The starting design is a 64-residue minibinder against the tellurium resistance protein TerD. Every structure and binding effect here is a computational prediction, with no experimental measurement behind it.

Target sequence: MGITLSKGQKVDLTKGNPGLKNILVGLGWDTNKYDGGFDFDLDTAAFLTGASGSVTNDGDFVFYNNLKHTSGAVEHLGDNRTGEGDGDDEQIVVDLSKIPGEISKISFTVTIHDATERRQNFGQVSNSYIRIVDKDTNEELIKYELGEDFSIETAIVVAEIYKHNGEWKFNALGSGFEGGLAALCGNFGINL

Starting binder: DEEAEKELIELIERVEEKYEVFKYYRDKLRRNPNSPMADHVLYELAENPLETALIRLRNFLRSQ

Predicted starting complex, target first:
Amino acid sequence: MGITLSKGQKVDLTKGNPGLKNILVGLGWDTNKYDGGFDFDLDTAAFLTGASGSVTNDGDFVFYNNLKHTSGAVEHLGDNRTGEGDGDDEQIVVDLSKIPGEISKISFTVTIHDATERRQNFGQVSNSYIRIVDKDTNEELIKYELGEDFSIETAIVVAEIYKHNGEWKFNALGSGFEGGLAALCGNFGINL
Amino acid sequence: DEEAEKELIELIERVEEKYEVFKYYRDKLRRNPNSPMADHVLYELAENPLETALIRLRNFLRSQ
Repeated sequence: MGITLSKGQKVDLTKGNPGLKNILVGLGWDTNKYDGGFDFDLDTAAFLTGASGSVTNDGDFVFYNNLKHTSGAVEHLGDNRTGEGDGDDEQIVVDLSKIPGEISKISFTVTIHDATERRQNFGQVSNSYIRIVDKDTNEELIKYELGEDFSIETAIVVAEIYKHNGEWKFNALGSGFEGGLAALCGNFGINL
Repeated sequence: DEEAEKELIELIERVEEKYEVFKYYRDKLRRNPNSPMADHVLYELAENPLETALIRLRNFLRSQ
């Protein structure tokens, strides 16, 4: 039984589901096939942060060059689509029970590969979403569809899961950035 | 064609420019097996424009 969220909404993830451990984070989008020049190539990532809001260990940034967090709690599945009809473009799995105690937030992001050189931005991307699935039951728990009109942004912090009073919650963010992956790195304390 | 030759030269020069940045970070990572995550990000940010420049050159050559 799933819940569809709007930007800025927060919902409990574990409080109503005390046995929840393994989640699948599915991210999807549509791009216009008639755009000239280059296909769109979107990359997803996860930033694991604690009380500071910044990444403090290099392994806490999970992306295509660092697919699995050292704790085993977060794994980016890459572009490995196994032929499922779910429509997700990329998937990240999280084992909530393995998240280190100093980590209180996982932020899920999407960026456009080489957006400046290719003259691409999220104003050209439609039907973006993030969904949370209980991986053990295959039940979709949460879906957030990005309904915002982005026009110049090349990176988005789509949503986060965060720990509050011993429970995990989901926050639908939809926060857009110019400057792509470099801007996200700055936002999360990775100094380039 | 003079216009085509000029465009080809510019495309090659763009590839060379992007390759030098890419090579710098590739070599930096090779020298330090414990490179910080920032250098891995910078390597990726250097690789992306090189890939784009190569695709542009390839597409130009195929259109001739």

The binder lays its second helix across the target. At one end, binder Met37, Val41 and Leu45 cover a hydrophobic patch that includes target Phe61, Phe63, Leu181 and Leu192. Further along, binder Asn48, Thr52 and Arg56 meet the polar target residues His113, Asp114, Glu117 and Arg118, while binder Ile55 rests on target Phe38. Substitutions are always in the binder.

## Round 1

Q: His40 grazes target Asn65, and Glu44 lies against Tyr64, near the like-charged Asp43. Do His40 to Lys and Glu44 to Gln improve, impair or maintain binding?

A: They likely improve it, and this becomes the working design. Gln44 keeps Tyr64 and adds target Phe63, which Lys40 only brushes. Removing an acid beside target Asp43 plausibly relieves repulsion, though neither substitution is tested alone.

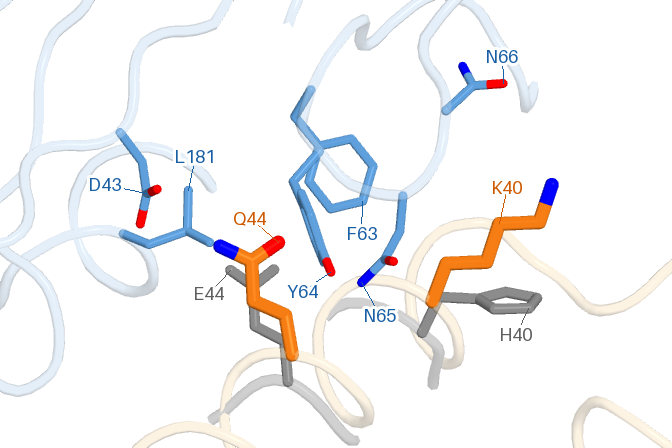
Glu44 to Gln and His40 to Lys near target Asp43, Phe63 and Tyr64, with old side chains gray, new ones orange and target residues blue. The close-ups each come from a single predicted structure, whose polar contacts are dashed; the text follows the consensus of the predictions, so the two can differ.

## Round 2

Q: Pro36 skims target Asp58, Val41 fills the hydrophobic patch, Leu42 touches Leu192, and Arg56 meets Phe38 and Glu117. With Pro36 to Val, Val41 to Glu, Leu42 to Gln and Arg56 to Val, is the complex more or less stable?

A: Much less stable, by prediction, with no reliable binding arrangement. Burying a charge at position 41 is a likely cost.

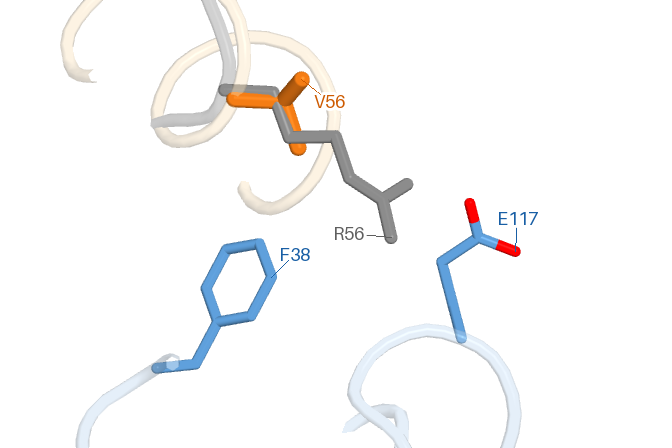
Arg56 to Val beside target Phe38 and Glu117, with the variant laid onto the earlier pose.

## Round 3

Q: Tyr43 and Pro49 lightly touch target Asn65 and Asp114, respectively. Plainly, do Tyr43 to Phe and Pro49 to Lys help or harm?

A: They are predicted to help, and both join the working design. Binder Phe43 stays peripheral, while Lys49 forms a salt bridge with target Asp114. That charge pairing, and perhaps a more regular helix without proline, may explain the gain.

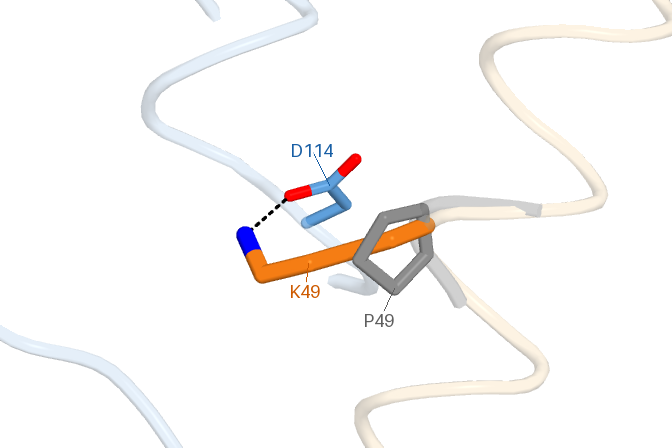
Pro49 to Lys beside target Asp114.

## Round 4

Q: Leu42, Leu45 and Ile55 rest on target Leu192, Leu181 and Phe38, respectively, and Lys49 pairs with Asp114. What is the estimate for Leu42 to Gln, Leu45 to Pro, Lys49 to Leu and Ile55 to Val?

A: They likely impair binding severely, and the modelled binder finds no dependable position. Proline may distort the middle of the binding helix, though the other substitutions could contribute.

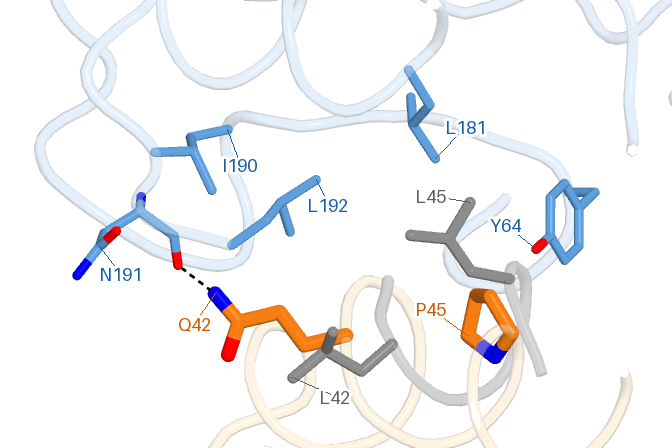
Leu42 to Gln and Leu45 to Pro near target Leu181 and Leu192.

## Round 5

Q: Val41 sits among target Phe61, Phe63, Leu181, Cys185 and Leu192. Ile55 and Arg56 share target Phe38, and Lys49 and Arg56 form salt bridges. How stable is the complex with Val41 to Ile, Lys49 to Leu, Ile55 to Leu and Arg56 to Glu?

A: Far less stable, by computation, with no trustworthy pose. Glu56 would face the like-charged target Glu117, and Ile41 may crowd its pocket.

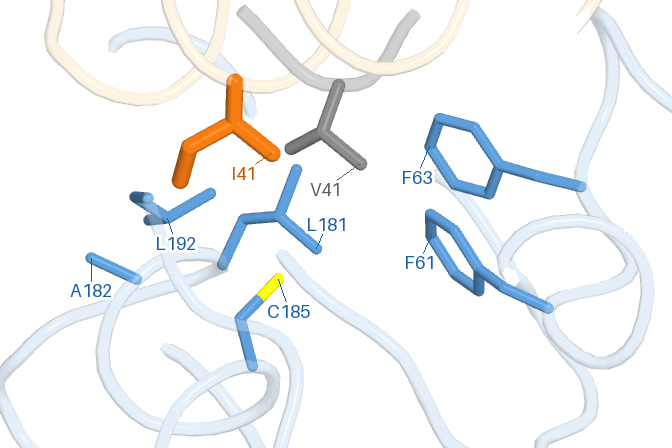
Val41 to Ile among target Phe61, Phe63, Leu181, Cys185 and Leu192.

## Round 6

Q: Met37 covers target Asp58, Phe61 and Phe63, Ala38 touches Leu192, Lys40 skims the surface, and Lys49 pairs with Asp114. Do Met37 to Ile, Ala38 to Pro, Lys40 to Asn and Lys49 to Ser help or harm?

A: They do great predicted harm. Ile37 reaches target Ile190 but lacks Phe63 and the backbone hydrogen bond to Asp58, and Ser49 gives up the salt bridge. Pro38 still touches target Leu192 but may disturb the start of the helix.

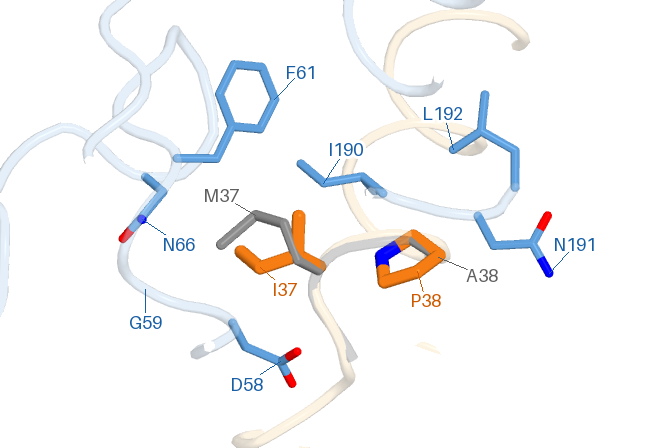
Met37 to Ile and Ala38 to Pro near target Asp58, Phe61, Ile190 and Leu192.

## Round 7

Q: Met37 lies over target Phe61 and Phe63 beside Asp58, and Arg56 spans Phe38 and Glu117. Do Met37 to Asp and Arg56 to Gly improve, impair or maintain binding?

A: They likely impair it greatly, leaving no convincing complex. Aspartate probably suits neither the target's aromatic rings nor its Asp58, and glycine offers no side chain to cover Phe38.

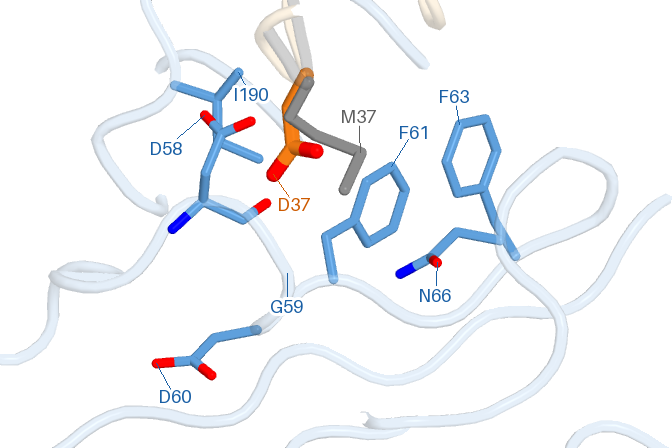
Met37 to Asp near target Asp58, Phe61 and Phe63, with the variant laid onto the earlier pose.

## Round 8

Q: Ala38 touches target Leu192, and Leu45 touches Leu181. If Ala38 to Arg and Leu45 to Tyr go in, is the complex more or less stable?

A: Much less stable, as modelled. Arg38 adds target Asn191, and Tyr45 adds Leu192 and a hydrogen bond to Ala182's backbone. However, binder Leu42 loses target Leu192, and binder Asn48 loses its hydrogen bond to His113. The extra bulk may unseat the helix.

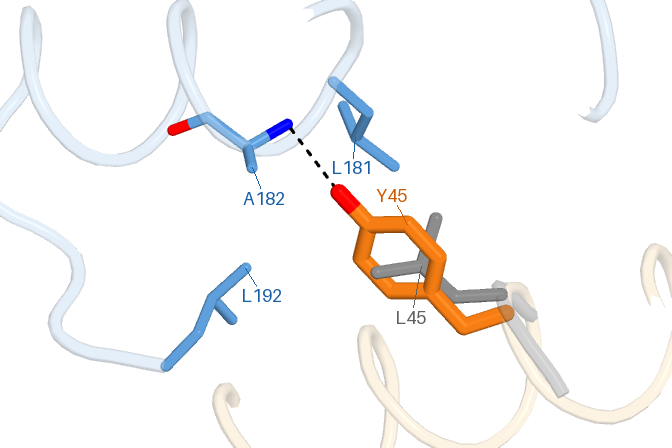
Leu45 to Tyr beside target Leu181, Ala182 and Leu192.

## Round 9

Q: Lys49 and Arg56 form salt bridges with target Asp114 and Glu117. Do Lys49 to Tyr and Arg56 to Asn help or harm?

A: The prediction is serious harm, with no reliable placement of the binder. Losing both positive charges opposite this acidic stretch may be too much, and the short asparagine probably covers target Phe38 poorly.

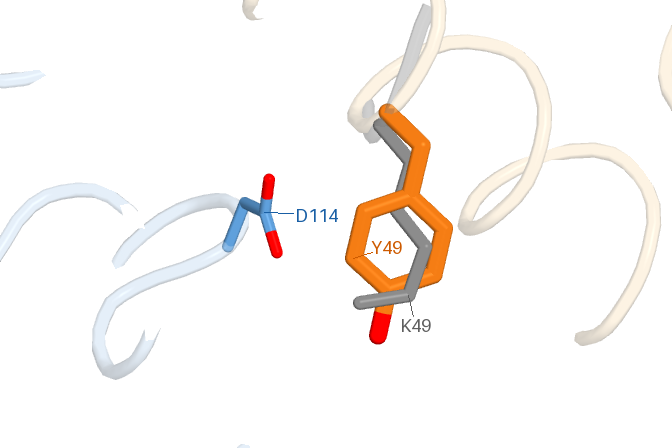
Lys49 to Tyr beside target Asp114, with the variant laid onto the earlier pose.

## Round 10

Q: Met37, Ala38, Asn48 and Ile55 contact target Phe61, Leu192, His113 and Phe38, respectively. What is the estimate for Met37 to Ser, Ala38 to Phe, Asn48 to Tyr and Ile55 to Thr?

A: They likely impair binding sharply, and no credible pose emerges. Serine and threonine would weaken hydrophobic contacts at both ends of the helix, while the new rings may not fit.

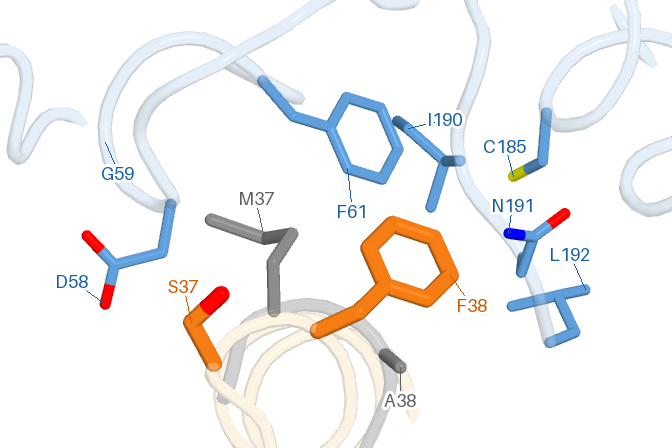
Met37 to Ser and Ala38 to Phe near target Asp58, Phe61 and Leu192.

## Round 11

Q: Met37 covers target Phe61 and Phe63, and Arg56 leans on Phe38 while pairing with Glu117. With Met37 to Ile and Arg56 to Met, is the complex more or less stable?

A: About equally stable, by prediction, so the working design stands. Ile37 keeps both rings and the backbone bond to target Asp58, suggesting it was not the sole problem in round 6. Met56 retains target Phe38, and binder Arg14 pairs with Glu117, perhaps compensating for the lost salt bridge.

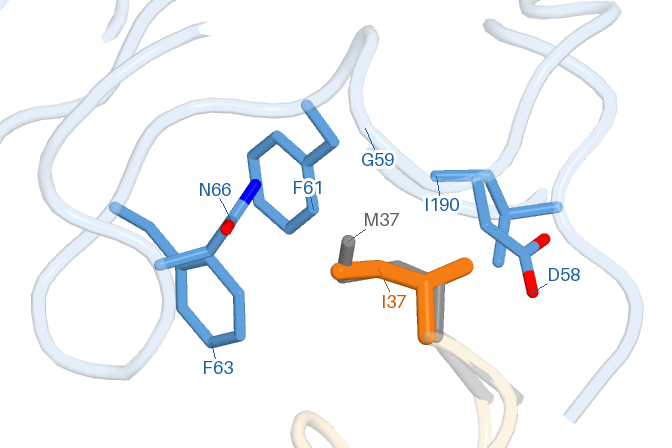
Met37 to Ile near target Asp58, Phe61 and Phe63.

## Round 12

Q: Glu47 grazes target Tyr64, and Asn48 hydrogen-bonds to His113. Plainly, do Glu47 to Ala and Asn48 to Lys help or harm?

A: They are expected to harm binding badly. Ala47 stays peripheral and Lys48 forms salt bridges with target Asp41 and Asp43, but the binder shifts, and its Met37 loses target Phe61 and the backbone bond to Asp58. Reaching those acids may pull the helix out of place.

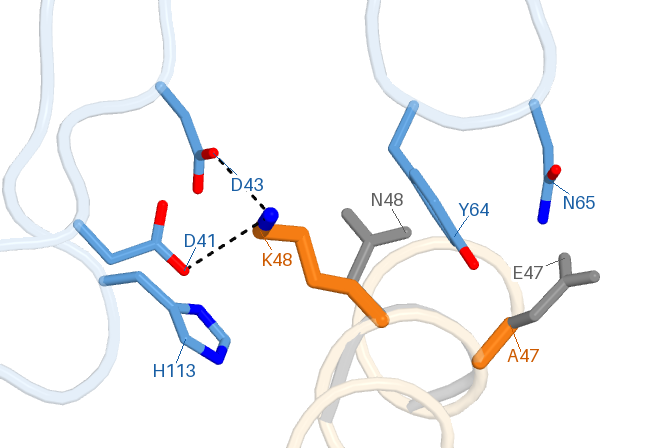
Asn48 to Lys and Glu47 to Ala near target Asp41, Asp43 and Tyr64, with the old binder laid onto the new pose.

## Round 13

Q: Met37 and Leu42 lie on the hydrophobic patch, Asn48 bonds to target His113, and Glu51 pairs with Arg118 close to the like-charged Asp41. Do Met37 to Ile, Leu42 to Lys, Asn48 to Glu and Glu51 to Asp improve, impair or maintain binding?

A: They likely improve it, and all four enter the working design. Ile37 adds target Ile190, and Lys42 still rests on Leu192. Glu48 hydrogen-bonds to the backbone of target Asp114 and, through its own backbone, to Arg118, despite lying near Asp43. The shorter Asp51 gives up the salt bridge but may escape repulsion from target Asp41. No single substitution can take the credit.

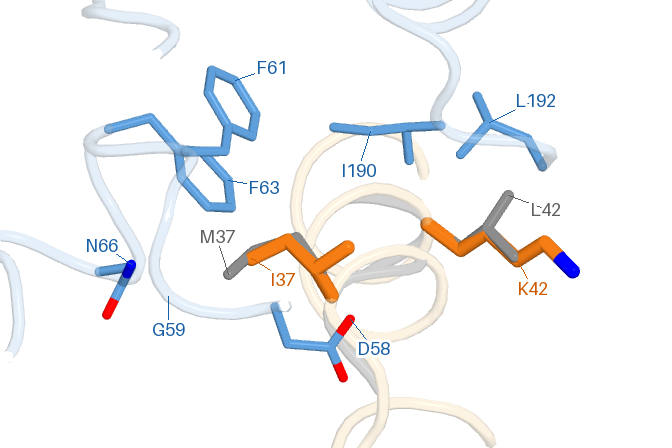
Met37 to Ile and Leu42 to Lys near target Phe61, Ile190 and Leu192.

## Round 14

Q: Lys40 rests on target Phe63, and Glu48 engages His113, Asp114 and Arg118. With Lys40 to Met and Glu48 to Arg, is the complex more or less stable?

A: Less stable, by prediction. Met40 only brushes target Phe63. Arg48 gains a salt bridge with target Asp41 but loses the hydrogen bonds to Asp114 and Arg118, which may matter more.

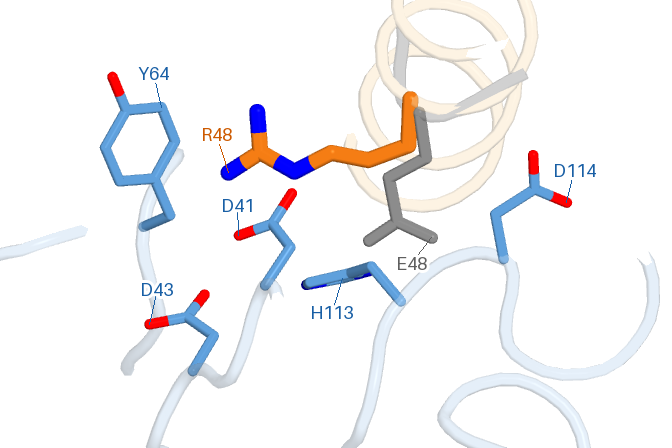
Glu48 to Arg near target Asp41, His113 and Asp114.

## Round 15

Q: Val41 and Leu45 sit on the hydrophobic patch, Phe43 skims target Asn65, and Asn59 bonds to the backbone of target Gly37. Do Val41 to Tyr, Phe43 to Tyr, Leu45 to Phe and Asn59 to Asp help or harm?

A: They cause heavy predicted harm, and no dependable complex forms. Rings at positions 41 and 45 probably overfill the patch.

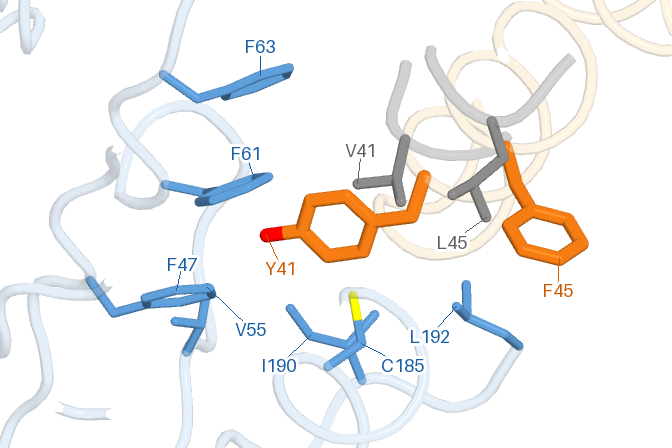
Val41 to Tyr and Leu45 to Phe near target Phe61, Phe63, Cys185 and Leu192.

## What the target wants

The best design comes from round 13 and carries the substitutions of rounds 1, 3 and 13. It is predicted to bind far better than the start, with a confidently modelled interface.

Final binder: DEEAEKELIELIERVEEKYEVFKYYRDKLRRNPNSPIADKVKFQLAEEKLDTALIRLRNFLRSQ

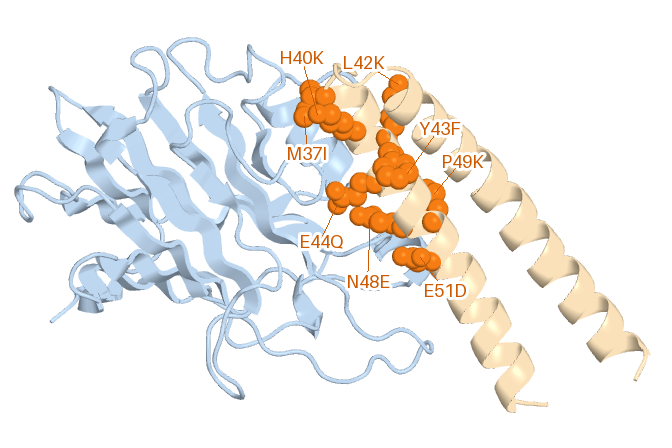
The final complex, with the target pale blue, the binder pale orange and side chains that differ from the start as orange spheres.

Substitutions always came in groups, so preferences at single positions are inferences. Over the hydrophobic patch, the predictions favor Ile or Met at binder position 37, a small Ala38, a compact Val41 and Leu45, while position 42 accepts Leu or Lys. Near the target's acids they favor a neutral Gln44, Glu48 for hydrogen bonding and a positive Lys49. At the far end, the best design retains Thr52 against target Asp114 and Arg118, and Ile55 on Phe38. Position 56 appears to need a long side chain, Arg or Met, that also covers that ring.

The predictions disfavor charged or small polar residues at binder positions 37 and 41, bulky ones at 38, 41 and 45, and new prolines in the binding helix. They also disfavor positive charge at position 48, where added salt bridges accompany weaker predicted binding.